Shaping a nanobody against a DUF7684 family protein

A tryptophan, set in a strand with acidic helix and loop residues nearby, is the landmark of this site on a DUF7684 family protein from Parvularcula marina. Every structure and binding outcome here is computed, with nothing measured.

The target sequence is: MDQLEYFHLPPGGTPPELSCQQPFAAVVVIKADISAEWRRSVSRWLVQSGCLYMMAWGTESSAWDDSVDHANLEAFDYDEIPDEHLVMTTWHDNEPLEDVLWFATNSLEHPVRKIARLILIDISTQERRIEIMNSIARSAD

The starting nanobody is: QVQLVESGGGLVQAGGSLRLSCAASGFTVSYYKMAWYRQAPGKEREWVAAIKGDTSQTKYADSVKGRFTISRDNAKNTVYLQMNSLKPEDTAVYYCYVLLRKEYWGQGTQVTVSA

In silico complex, binder last:
């Protein structure tokens, strides 16, 4: 099952410990107000954990796109990022989450790496695993 | 080698329109997020608009929303900024931007809006 892995991350919480060190893509779903400082810390965690593609959907999604780009640059002291560590980023604030999930499973491309692992990080005050997993199942074709 | 070349700036009266172009070389615009920034005299550079490389999603600063439109032509490897209903406060040097392995900036094109 090459399905999406779901993680709930309450605002201000500690990012999950990932069980595998392989590169991954992340769908970051934001349904809460969050501080810029915490957004930066999560963005650093994504980069350091091996994220190579981040797709932000929800509240201030473009700020998450910028924050991950900044974290990627920061990880290399604002010098040239090696191709194999370049994090692709997008934001999505004019489409349903199902369309983002379809893109994540069918159209993802990285310039030099193959990304086989996909995670969803649900940033919200209440865990919505069942709701989101049902939406994921319906986006499959 | 990455290069961004802006054009289309000039002098225009308030209420007028201009279309800026950013011709890109050394990378494919359809893969990367590209943006326009501007810098007025004595001010810090500020973000204006962005377009995602592999989708058509766009984002605008509040000060230009509804008046400016960012777009791209993948066949010409070019990004545009259509600026309508121009105001004197839009006077600035406009810069094209892309983040690849590092930040790249164009040379800038001057836009001057007279009252």
């Amino acid at each position: 099952m090459d399905q999406l892995e779901y993680f709930h991350l309450p605002p201000g919480g500690t990012p999950p410990e990932l069980s595998c060190q392989q590169p991954f893509a992340a769908v970051v779903v934001i349904k809460a107000d969050i501080s810029a400082e915490w957004r930066r810390s999560v963005s650093r965690w994504l980069v350091q954990s091996g994220c190579l593609y981040m797709m932000a959907w929800g509240t201030e999604s473009s700020a998450w796109d910028d924050s991950v780009d900044h974290a990627n640059l920061e990880a290399f002291d604002y010098d040239e990022i090696p191709d194999e560590h370049l994090v692709m980023t997008t934001w999505h604030d004019n489409e349903p989450l199902e369309d983002v999930l379809w893109f994540a499973t069918n159209s993802l491309e990285h310039p030099v790496r193959k990304i086989a692992r996909l995670i969803l990080i649900d940033i919200s005050t209440q865990e919505r695993r069942i709701e989101i997993m049902n939406s994921i199942a319906r986006s499959a074709d | 080698q990455v290069q961004l070349v802006e054009s289309g700036g000039g002098l225009v009266q308030a209420g007028g329109s201009l279309r800026l172009s950013c011709a890109a070389s050394g990378f494919t615009v359809s893969y990367y997020k590209m943006a326009w920034y501007r810098q007025a005299p004595g001010k810090e550079r500020e973000w204006v608009a962005a377009i995602k490389g592999d989708t058509s999603q766009t984002k605008y600063a509040d000060s230009v929303k509804g008046r400016f439109t960012i777009s791209r032509d993948n066949a010409k490897n070019t990004v545009y900024l259509q600026m309508n209903s121009l105001k004197p406060e839009d006077t600035a040097v406009y810069y094209c931007y892309v983040l690849l392995r590092k930040e790249y900036w164009g040379q800038g094109t001057q836009v001057t809006v007279s009252a």

Numbering is sequential along each chain, not by an antibody scheme. Each mutant is built on, and compared with, the best design so far, called the baseline.

Were the binder to carry Y31→L + D54→F, how would it fare against the starting design? It is predicted to do worse. CDR1 trades an aromatic ring for leucine, and CDR2 trades an acid for a bulky hydrophobe. Neither design docks reliably, so contacts cannot explain the decline.

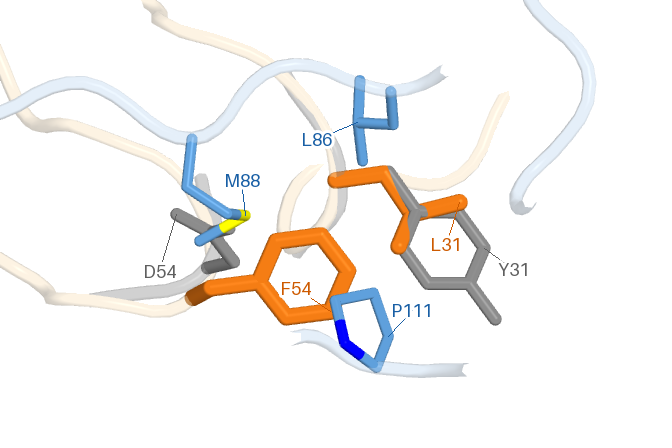
D54→F and Y31→L are overlaid near target L86, M88 and P111, with old side chains gray, new ones orange and target residues blue. Only one of the repeated predictions is pictured each time, with dashes for its possible hydrogen bonds; the description keeps to bonds found in a majority of the models.

Can the K33→N + K52→T + K59→S mutant out-bind the baseline? No, it is predicted to fall short. One lysine in CDR1 and two in CDR2 become neutral. Losing positive charge may be costly against an acidic target, though there is no dependable complex in which to check this.

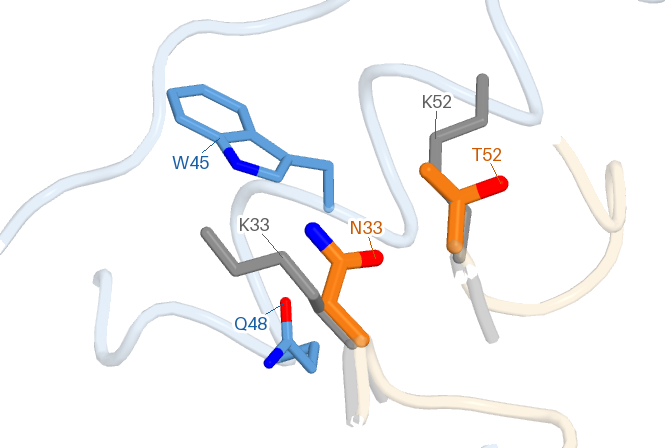
K33→N and K52→T are overlaid near target W45 and Q48.

Does A50→S + D54→A make this binder stickier? No, it is modelled as about equally sticky. Adding a hydroxyl and removing a carboxylate in CDR2 leaves the binder's placement unresolved, and the starting design remains the baseline.

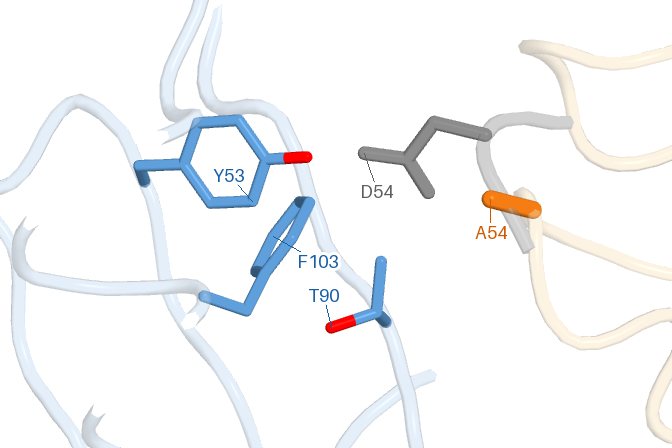
D54→A is shown with target Y53, T90 and F103.

Does Y31→I + Q57→N make this a weaker binder? It is predicted to be stronger, in fact, and becomes the baseline. A definite binding arrangement now emerges. In CDR2, N57 lies against target W91 and hydrogen-bonds to its backbone, while I31 in CDR1 makes no consistent contact. Asparagine is one carbon shorter than glutamine and may hold its amide at a better distance from the strand, although this mutant alone cannot separate the two changes.

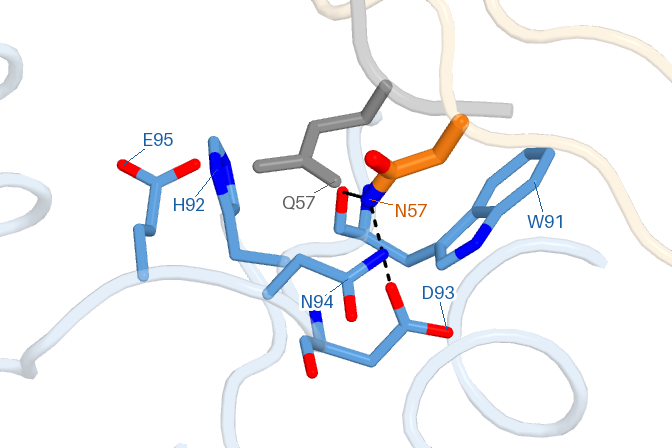
Q57→N is shown with target residues W91 through E95.

Would K33→P + L99→A + R101→Q improve, impair or maintain binding? It is predicted to impair it severely. In the baseline, K33 forms salt bridges with target D65, D66 and D69. In CDR3, L99 rests on target D69 and L73, and R101 pairs with target E80 and D83 while bonding backbone to backbone with target I81. The mutant gives up two charges and most of a hydrophobic side chain, and no longer docks convincingly. Any of the three could be responsible.

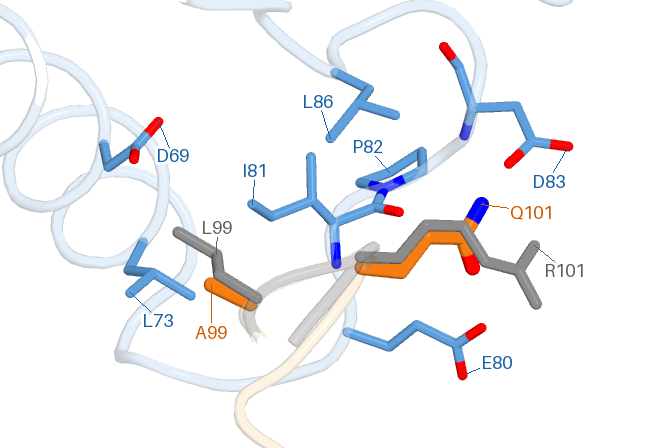
R101→Q and L99→A are overlaid near target D69, L73, E80, I81 and D83.

How would a binder carrying I51→V + N57→D fare relative to the baseline? It is expected to do far worse, and its placement becomes uncertain. Of these CDR2 residues, I51 has no lasting contact, whereas N57 bonds to the backbone of target W91. Aspartate resembles asparagine in shape, but its side chain cannot donate a hydrogen bond and brings negative charge toward an acidic surface. That makes it the likelier culprit.

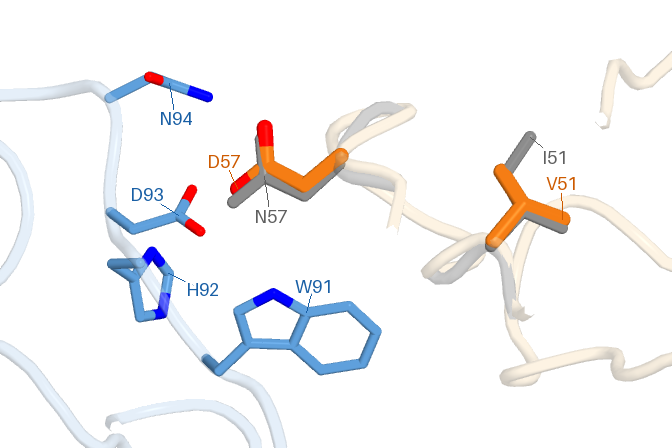
N57→D and I51→V are overlaid near target W91, H92, D93 and N94.

Can the R101→M mutant out-bind the baseline? No, it falls far short in the prediction, with no reliable docking. Methionine is long and flexible like arginine, but cannot form salt bridges with target E80 and D83. Since the change stands alone, this particular baseline appears to depend on arginine to hold CDR3 against that loop.

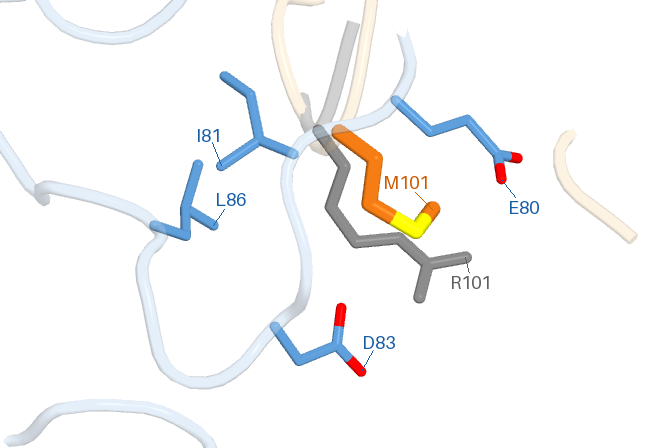
R101→M is shown with target E80, I81, D83 and L86.

Does K33→A + K59→R make the binder stickier? No, it is modelled as much less sticky and has no settled position. Alanine cannot replace the salt bridges from K33 to the target's aspartates. Arginine keeps the charge at binder position 59, but puts a broader group where lysine fits against target S62 and W91. Either change could contribute.

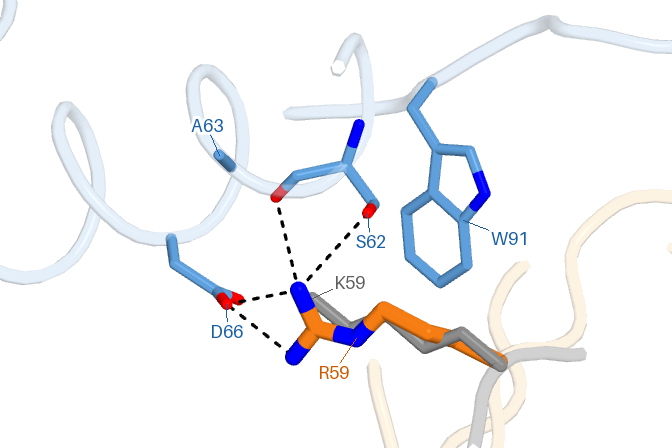
K59→R is shown with target S62, A63, D66 and W91.

Might K33→H make this a weaker binder? Yes, it is predicted to be far weaker, and the docking is again uncertain. This mutant isolates binder position 33. Histidine is shorter than lysine and mostly uncharged at neutral pH, so it probably lacks both the reach and the charge to engage target D65, D66 and D69.

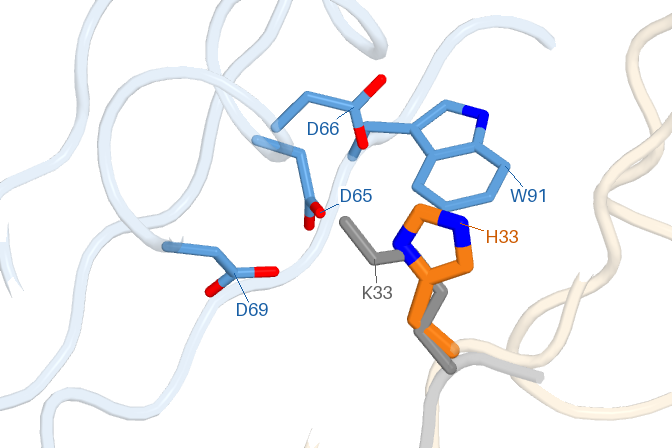
K33→H is shown with target D65, D66, D69 and W91.

Does R101→P improve, impair or maintain binding? It greatly impairs predicted binding and leaves no trustworthy complex. Besides removing the charge that faces target E80 and D83, proline restricts the loop's shape and has no backbone NH. It may therefore also disrupt the main-chain hydrogen bond to target I81.

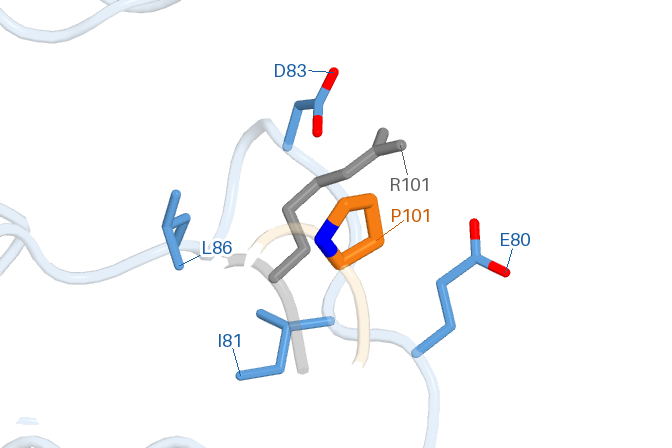
R101→P is shown with target E80, I81, D83 and L86.

Were the binder to carry R101→Y, how would it fare? It is predicted to do far worse than the baseline, with no clear placement. Tyrosine offers bulk and a hydroxyl, but its rigid, neutral ring apparently cannot stand in for arginine between target E80 and D83.

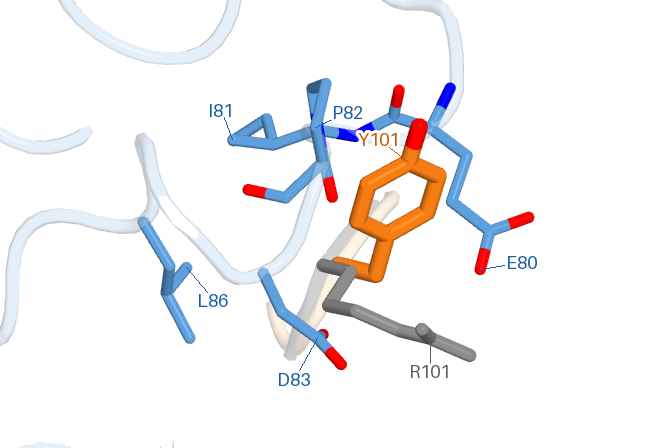
R101→Y is overlaid near target E80, I81, P82 and D83.

Can the K52→N mutant out-bind the baseline? Yes, the prediction says it can, and the change is carried forward. In CDR2, K52 simply leans on target W91, whereas N52 touches both T90 and W91 and hydrogen-bonds to the W91 backbone. A short amide again seems to suit this strand. Elsewhere, binder Y32 now meets target M88, binder D54 meets target F103, and binder K59 hydrogen-bonds to target S62.

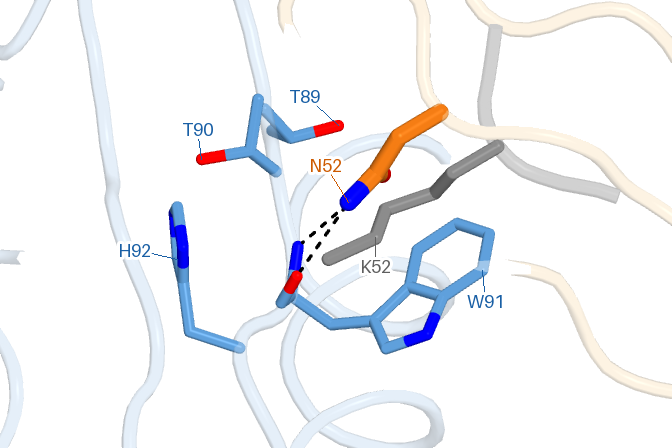
K52→N is shown with target T89, T90, W91 and H92.

Does N52→K + N57→Q make the binder stickier? No, it is computed to be much less sticky. Both asparagines that bond to the backbone of target W91 are gone, and so is the well-defined complex. This mutant is the starting design plus I31. The same sequence with N57 docks clearly, which points to that asparagine as important to the earlier gain.

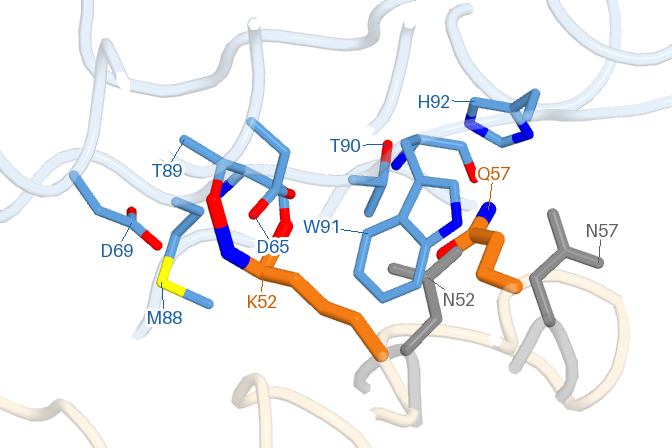
N52→K and N57→Q are shown with target D65, D69 and M88 through H92.

Would D54→G + R101→L make this a weaker binder? Yes, it is predicted to be weaker, though it stays docked. Binder D54 hydrogen-bonds to target Y53 and rests on target F103, while glycine only grazes F103. Binder L101 keeps the backbone bond to target I81 and lies against E80 and D83, so with N52 present, docking can survive without arginine. The lost bond to Y53 may explain the decline, but neither change is isolated.

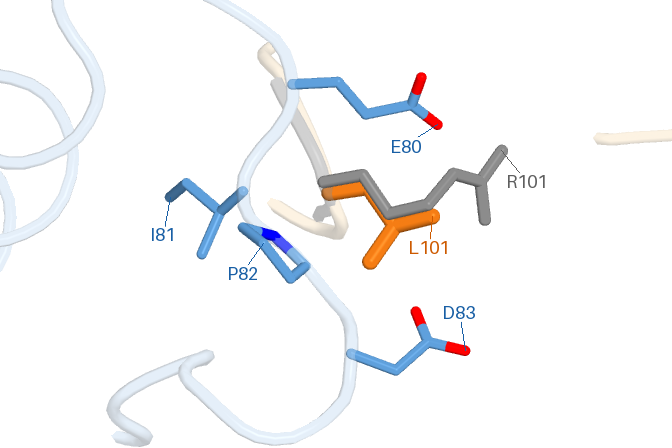
R101→L is shown with target E80, I81, P82 and D83.

Does N52→Q + R101→Y improve, impair or maintain binding? It is expected to impair it badly, and no dependable arrangement remains. Glutamine's extra carbon may push the amide out of position against the backbone of target W91. Tyrosine at binder position 101 is already harmful alone in the previous baseline, so both changes are suspect.

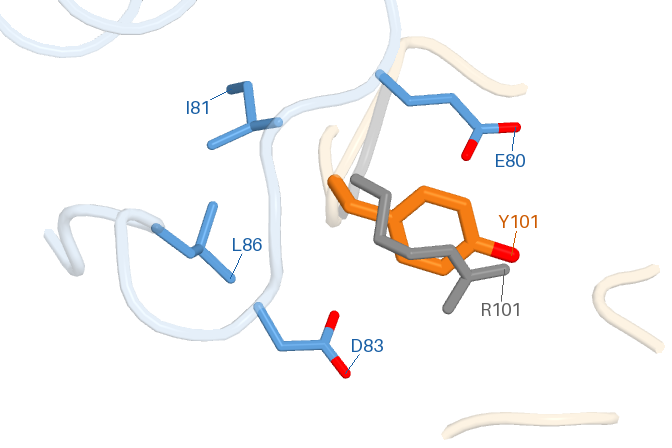
R101→Y is shown with target E80, I81, D83 and L86.

How would a binder carrying D54→Q + L100→F + R101→N fare? It is predicted to do far better, and becomes the baseline. Binder Q54 keeps the hydrogen bond to target Y53, trades contact with F103 for contact with Y53, and bonds to the backbone of target E109. A longer, neutral amide plausibly suits this acidic neighborhood better than aspartate.

In CDR3, L100 only brushes target I81 and L86, and F100 brushes just L86. Binder N101 keeps the backbone bond to target I81 but loses contact with D83. Binder K59 shifts its hydrogen bond to the backbone of target S62 and gains a salt bridge with D66. Q54 has the most visible new contacts, but the three changes arrive together.

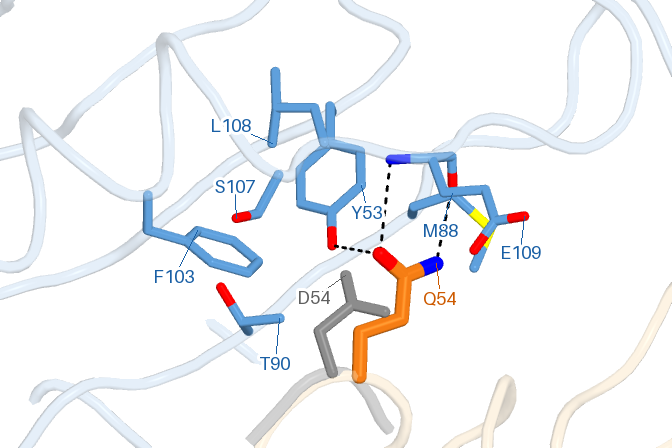
D54→Q is shown with target Y53, F103, S107, L108 and E109.

Can the N101→R mutant out-bind the baseline? No, it is predicted to tie, so N101 stays. Arginine keeps the backbone bond to target I81, touches E80 and forms a salt bridge with D83. Binder A50 also meets target W91 and binder N57 bonds to target E95, but K59 loses its bonds to target S62 and D66, perhaps offsetting the gains. The tie suggests that the preceding improvement comes from D54→Q, L100→F or both.

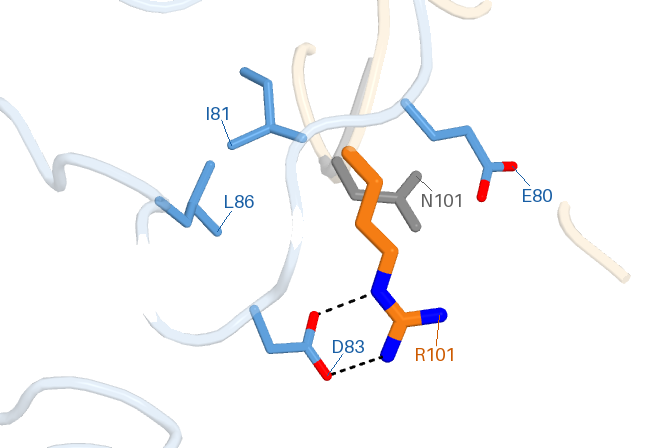
N101→R is shown with target E80, I81, D83 and L86.

The best design overall carries Y31→I + K52→N + D54→Q + Q57→N + L100→F + R101→N. It is predicted to bind far better than the start, with moderate confidence in the modelled interface.

Its sequence is: QVQLVESGGGLVQAGGSLRLSCAASGFTVSIYKMAWYRQAPGKEREWVAAINGQTSNTKYADSVKGRFTISRDNAKNTVYLQMNSLKPEDTAVYYCYVLFNKEYWGQGTQVTVSA

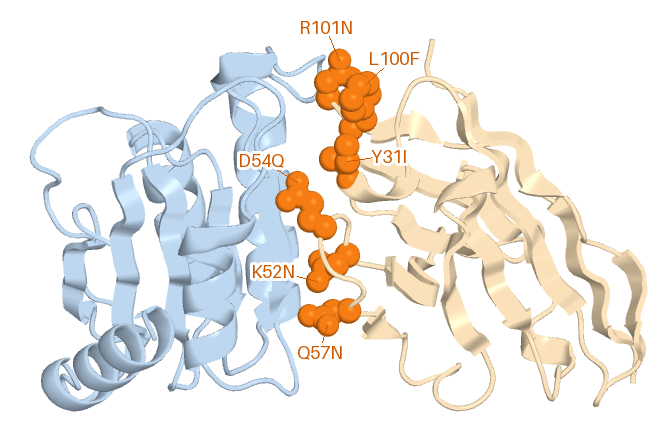
The whole final complex shows the target in pale blue and the binder in pale orange, with side chains that differ from the start as orange spheres.

The predictions favor neutral amides in CDR2: short asparagines at 52 and 57 that bond to the backbone of target W91, and probably glutamine at 54 to reach target Y53 and E109. They also favor lysine facing the acidic helix, with binder K33 engaging target D65, D66 and D69, supported by binder K59 at target S62 and D66. Around this core, binder Y32 rests on target M88, binder T55 on target T90 and F103, and binder L99 and E103 on target L73.

Binder position 101 holds target I81 through its backbone, and asparagine and arginine serve about equally in the final design. Methionine, proline and tyrosine there are best avoided, as each is very costly in an earlier baseline. The predictions also argue against replacing K33 and, less directly, against lengthening either CDR2 asparagine or putting an acid at 57.